# Designing a minibinder for an aspartyl protease

The target is an aspartyl protease from Actinoalloteichus hymeniacidonis.

Target sequence: MIYPDPSLFILVPAEQSGPHRVPQSIAITVDRSAHRVLLDLGFRSSGLAALNPTATRSLIDNLDLRHAGETRLPALGRGLVPRVLSLTIHPGLGVDLAVLGDGAPRSSWRIELDQLPTLVLALIDAIDLVDPYPLPKPVEPPPPHPTAATRIEFRRREPINRTRGLHIVRAGR

Starting binder: GRFRVDFFVDDQNETRRRIFELFDRNGERFRKLGVPFTLRQRSDDTLYAEVSERFLRFLLDILAQDGDFRVEIRRIA

The predicted pose of the binder on its target:
Amino acid sequence: MIYPDPSLFILVPAEQSGPHRVPQSIAITVDRSAHRVLLDLGFRSSGLAALNPTATRSLIDNLDLRHAGETRLPALGRGLVPRVLSLTIHPGLGVDLAVLGDGAPRSSWRIELDQLPTLVLALIDAIDLVDPYPLPKPVEPPPPHPTAATRIEFRRREPINRTRGLHIVRAGR
Amino acid sequence: GRFRVDFFVDDQNETRRRIFELFDRNGERFRKLGVPFTLRQRSDDTLYAEVSERFLRFLLDILAQDGDFRVEIRRIA
């Protein structure tokens, strides 16, 4: 089942908790037709949490950091299975996010204090797209062309064929 | 300076997953920039971002690592 639509994709820096702390971003996307903000906790995890607008506002409100503790918010996972988004406040350190439920990852994702404004701004941008009360905003048109554009192609690392003994220096030449 | 980066994509969902993975591989550098990376849809085959020059340098470095990406870069401020 595909939740995210292509209108918005925001990466917020985070760190997977565990014996080997691993930098892993949280992705924020939207499903405008279902009026949901989607939090994807880690690239290879099953940590999707789709929040309705009320739960998203509660998440934003609880990122206040004044009170230590855990808040649990209703969510849907992939395939519309029930999940819970757990938010744990660690004053002075940041917040931990985790998805709870059958088949959910066993890890949490730490967002440090200096990244919390980034998360809040991303959630506000996302909720603006899914809130059923405001009129939908149009897709932002491309800006006027500047005087010059630079086109760059990046290619996956493939072995360069050297059967003729030539080494071809890729891209950026 | 502010720059617009257009990504020309065949499969937007796959491209977003590959970008997600690439940012995770470079997570320490990404965190030090202190800003999110926001990617929006321009058309069915094009996504775009607007970034500072410092963020652009990071972005170009990581796109060169493990990606198969086609981008156009324009200065917009």

Every structure and binding outcome here comes from computation rather than experiment.

## Design 1

Binder Phe37 touches target Leu11 and pairs with its backbone; Gln65 has no steady partner. What do alanine in place of Phe37 and histidine in place of Gln65 do to affinity?

Result: Predicted affinity falls sharply, and the start remains the working design. No reliable pose emerges, possibly because aromatic packing is lost.

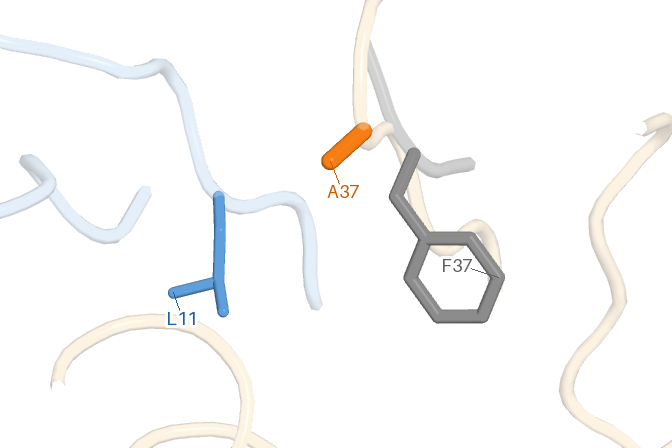
Alanine (orange) in place of Phe37 (gray), with target Leu11 (blue). Only one of the repeated predictions is pictured each time, with dashes for its possible hydrogen bonds; the description keeps to bonds found in a majority of the models.

## Design 2

Binder Phe37 meets target Leu11, and Arg74 meets target His145 and Ala149. Would tryptophan in place of Phe37 and tyrosine in place of Arg74 outcompete the working design?

Result: No, this variant is predicted to lose badly. It cannot be placed reliably. Position 37 may need phenylalanine's size, though neither replacement was tested alone.

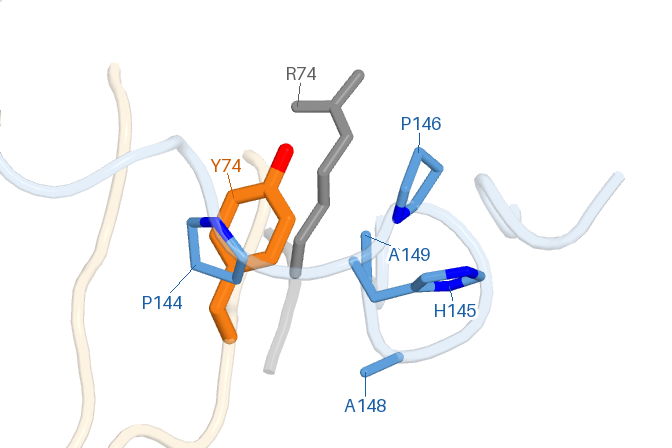
Tyrosine in place of Arg74, with target His145 and Ala149.

## Design 3

Binder Arg31 salt-bridges target Glu112, Asp68 grazes target Arg156, and Val71 pairs with target Ile152. Are glutamine in place of Arg31, threonine in place of Asp68 and glutamate in place of Val71 an upgrade?

Result: No, a large predicted downgrade. The salt bridge and pairing disappear, and the binder shifts. Glutamate probably suits the hydrophobic target Ile152 poorly.

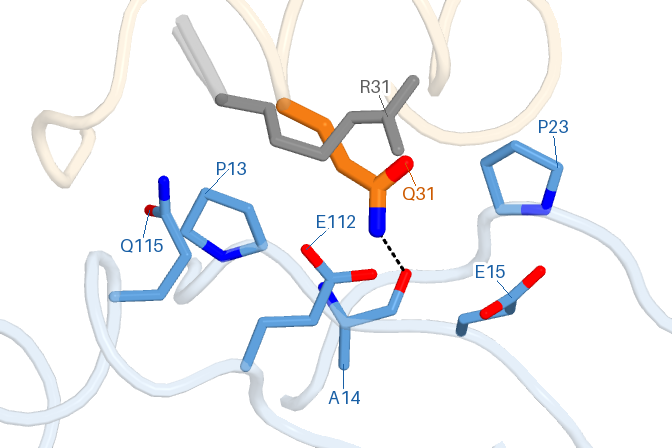
Glutamine in place of Arg31, with target Pro13 and Glu112.

## Design 4

Binder Gln41 touches target Pro6; Ile73 touches target Ile152 and pairs with Thr150. How does binding shift with alanine in place of Gln41 and valine in place of Ile73?

Result: Predicted binding shifts upward, and this becomes the working design. Val73 keeps only the backbone pairing. Ala41 gains packing and a backbone hydrogen bond with target Ser7, perhaps because its small size lets the strands approach.

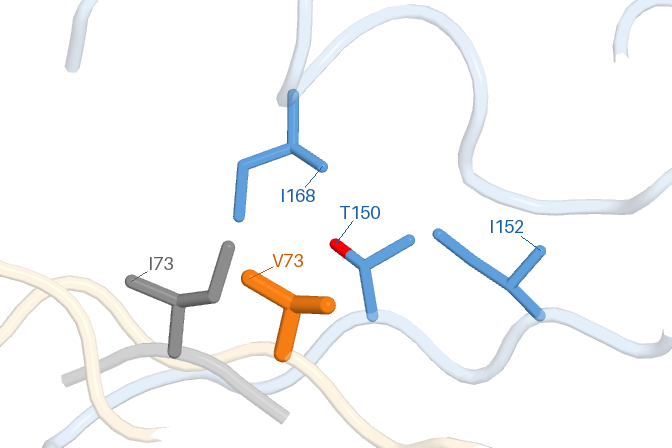
Valine in place of Ile73, with target Thr150 and Ile152.

## Design 5

Binder Phe30 covers target Leu11, Val12, Pro13 and Ser25; Arg40 salt-bridges target Asp125. Are glutamine in place of Phe30 and isoleucine in place of Arg40 favourable?

Result: No, they are predicted to be strongly unfavourable. No dependable pose remains, plausibly because both hydrophobic cover and a charge pair are removed.

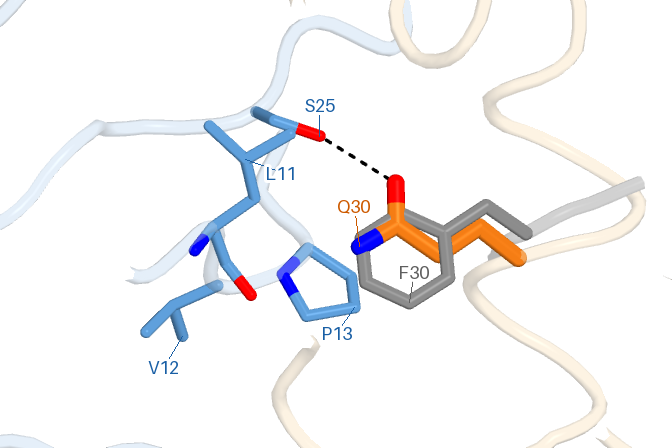
Glutamine in place of Phe30, with target Leu11, Val12 and Pro13.

## Design 6

Binder Arg31 salt-bridges target Glu112, while Arg74 rests on target Ala149. What do asparagine in place of Arg31 and tyrosine in place of Arg74 do to affinity?

Result: They greatly lower predicted affinity. Asn31 hydrogen-bonds to the backbone of target Ala14, probably a poor exchange for the salt bridge. Tyr74 finds no steady partner.

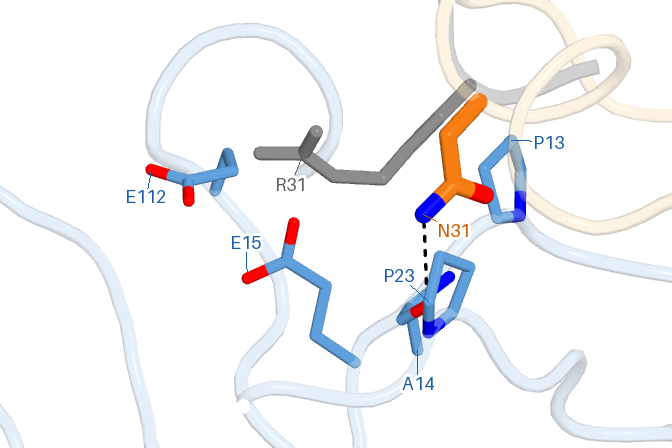
Asparagine in place of Arg31, with target Ala14 and Glu112.

## Design 7

Binder Arg16 contacts target Asp5, Pro6 and Phe9; Ile19 grazes target Leu11; Ala64 meets target Phe154. Would leucine in place of both Arg16 and Ile19, with glycine in place of Ala64, outcompete the working design?

Result: Yes, it is predicted to, and becomes the working design. Leu16 loses the hydrogen bond to target Asp5 but retains Pro6 and Phe9, a nonpolar patch that may prefer an uncharged partner. Leu19 and Gly64 only brush the target.

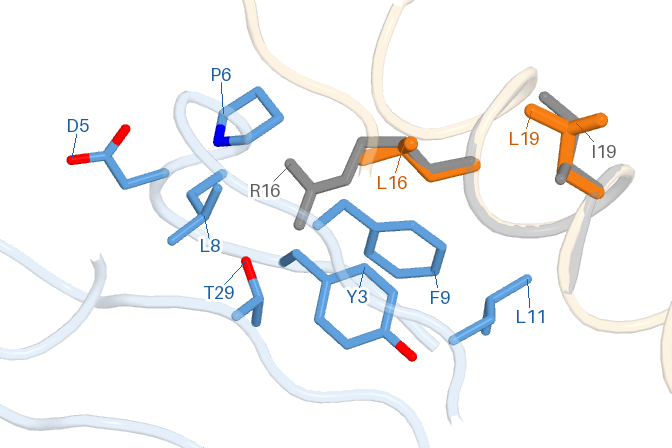
Leucine in place of Arg16 and Ile19, with target Pro6, Phe9 and Leu11.

## Design 8

Binder Leu39 pairs with target Phe9, Arg57 has no steady partner, and Leu60 touches target Ile152 and Phe154. Are phenylalanine in place of Leu39, glutamate in place of Arg57 and tyrosine in place of Leu60 an upgrade?

Result: No, a large predicted downgrade. Both rings keep the old partners, but binder Phe20 loses target Met1, Phe9 and Asp40. The added bulk may disturb the fit.

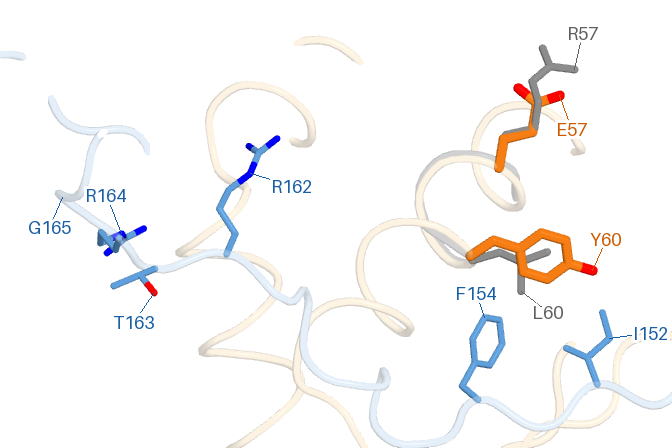
Tyrosine in place of Leu60 and glutamate in place of Arg57, with target Ile152 and Phe154.

## Design 9

Binder Leu16 lies against target Pro6 and Phe9; Asp66 lacks a steady contact. How does binding shift with phenylalanine in place of Leu16 and asparagine in place of Asp66?

Result: Predicted binding shifts downward. Phe16 keeps both partners and Asn66 grazes target Arg156, but binder Asn13 loses its hydrogen bond to target Tyr3. The ring may crowd this corner.

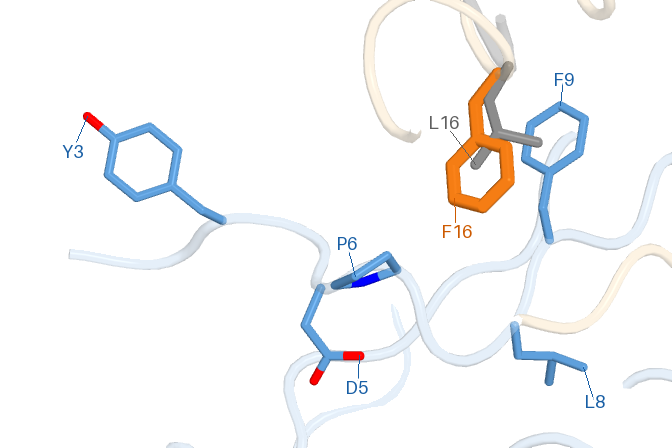
Phenylalanine in place of Leu16, with target Tyr3, Pro6 and Phe9.

## Design 10

Binder Phe8 has no steady partner, while Asn13 hydrogen-bonds to the backbone of target Tyr3. Are tyrosine in place of Phe8 and glutamate in place of Asn13 favourable?

Result: No, they are predicted to be unfavourable. Tyr8 gains nothing, Glu13 touches only target Met1, and binder Phe20 loses target Phe9 and Asp40. Asparagine's amide may help position the helix.

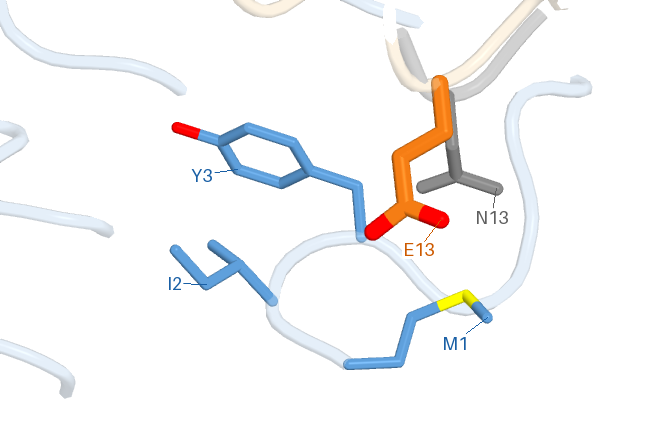
Glutamate in place of Asn13, with target Met1, Ile2 and Tyr3.

## Design 11

Binder Asp24 contacts target Gln24, Ser25 and Phe43; Leu47 grazes target Pro6. What do serine in place of Asp24 and phenylalanine in place of Leu47 do to affinity?

Result: They raise predicted affinity and join the working design. Ser24 retains target Gln24 and a hydrogen bond to the Ser25 backbone, while Phe47 settles against target Pro6. Fuller packing or removal of a charge could explain the gain.

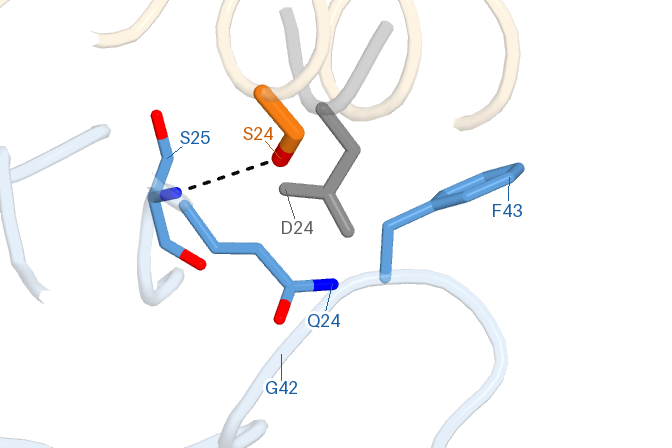
Serine in place of Asp24, with target Gln24, Ser25 and Phe43.

## Design 12

Binder Phe3 lacks a steady contact, Gly34 grazes target Gln115 and Thr118, and Asp66 now salt-bridges target Arg156. Would tryptophan in place of Phe3, methionine in place of Gly34 and glutamate in place of Asp66 outcompete the working design?

Result: Plausibly not; they are predicted to be evenly matched, so nothing carries forward. Met34 reaches target Asp114, perhaps offsetting the lost salt bridge.

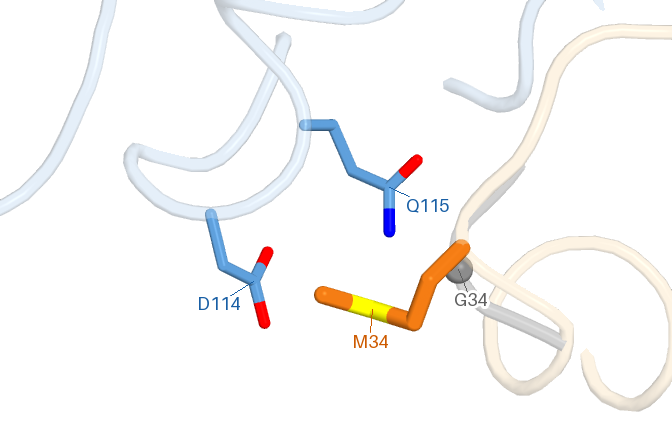
Methionine in place of Gly34, with target Asp114 and Gln115.

## Design 13

Binder Phe20 nestles among target residues including Phe9, Leu11, Asp40 and Phe43; Leu39 pairs with target Phe9. Are leucine in place of Phe20 and tyrosine in place of Leu39 an upgrade?

Result: No, a predicted downgrade. Tyr39 preserves the old contacts, but Leu20 misses target Phe9, Asp40, Gly42 and Phe43, suggesting it underfills the site.

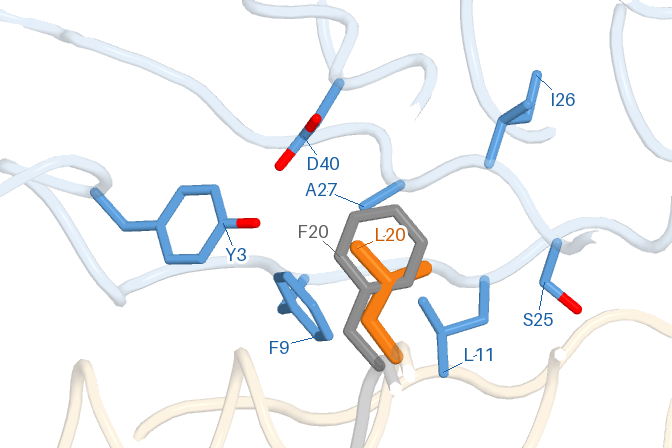
Leucine in place of Phe20, with target Phe9, Leu11 and Asp40.

## Design 14

Binder Leu16 touches target Tyr3, Pro6 and Phe9; Glu21 salt-bridges target Arg44; Leu60 meets target Ile152 and Phe154. How does binding shift with methionine in place of Leu16, leucine in place of Glu21 and tryptophan in place of Leu60?

Result: Predicted binding shifts downward. The binder moves, and these positions lose target Tyr3, Arg44 and Ile152 respectively. Any of those losses could contribute.

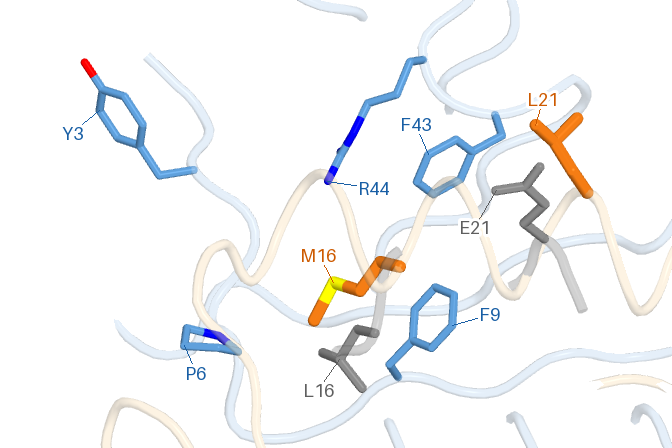
Methionine in place of Leu16 and leucine in place of Glu21, with target Pro6, Phe9 and Arg44.

## Design 15

Binder Gly27 and Arg75 only brush target Pro23 and Thr147 respectively. Are alanine in place of Gly27 and glutamate in place of Arg75 favourable?

Result: They are predicted to be neutral, and the working design stays. Ala27 meets target Pro23 and Gln24, while Glu75 has no steady partner. These contacts may matter little.

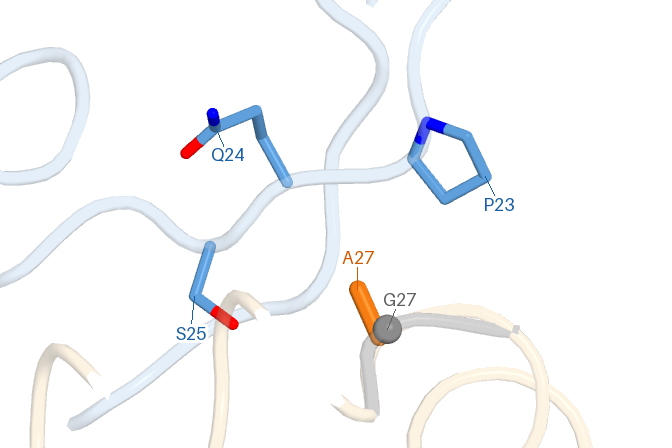
Alanine in place of Gly27, with the old binder overlaid on the new pose beside target Pro23 and Gln24.

## What this target wants

Design 11 is the best overall, with predicted binding far above the start. It carries Leu16, Leu19, Ser24, Ala41, Phe47, Gly64 and Val73.

Final binder: GRFRVDFFVDDQNETLRRLFELFSRNGERFRKLGVPFTLRARSDDTFYAEVSERFLRFLLDILGQDGDFRVEVRRIA

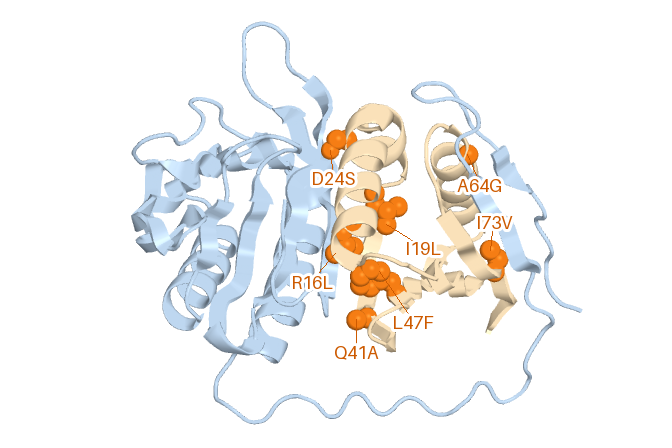
The final complex, with the target pale blue, the binder pale orange and substituted side chains as orange spheres.

The predictions favour backbone pairing along two target strands: binder Phe37, Leu39 and Ala41 with target Leu11, Phe9 and Ser7, and binder Phe69, Val71 and Val73 with target Phe154, Ile152 and Thr150.

Around these, they favour well-fitted hydrophobic side chains on the binder: phenylalanine at 20, 30, 37 and 47, and leucine at 16, 39 and 60. Small residues suit 24 and 41. Favoured polar links join binder Asn13 to target Tyr3, and binder Glu21, Arg31 and Arg40 to target Arg44, Glu112 and Asp125 respectively.

They disfavour breaking those links, placing a charge at binder position 71, shrinking 20, making 30 polar, resizing 37, or putting aromatic rings at 16, 39 or 60. Because substitutions always came in groups, each single-position preference remains an inference.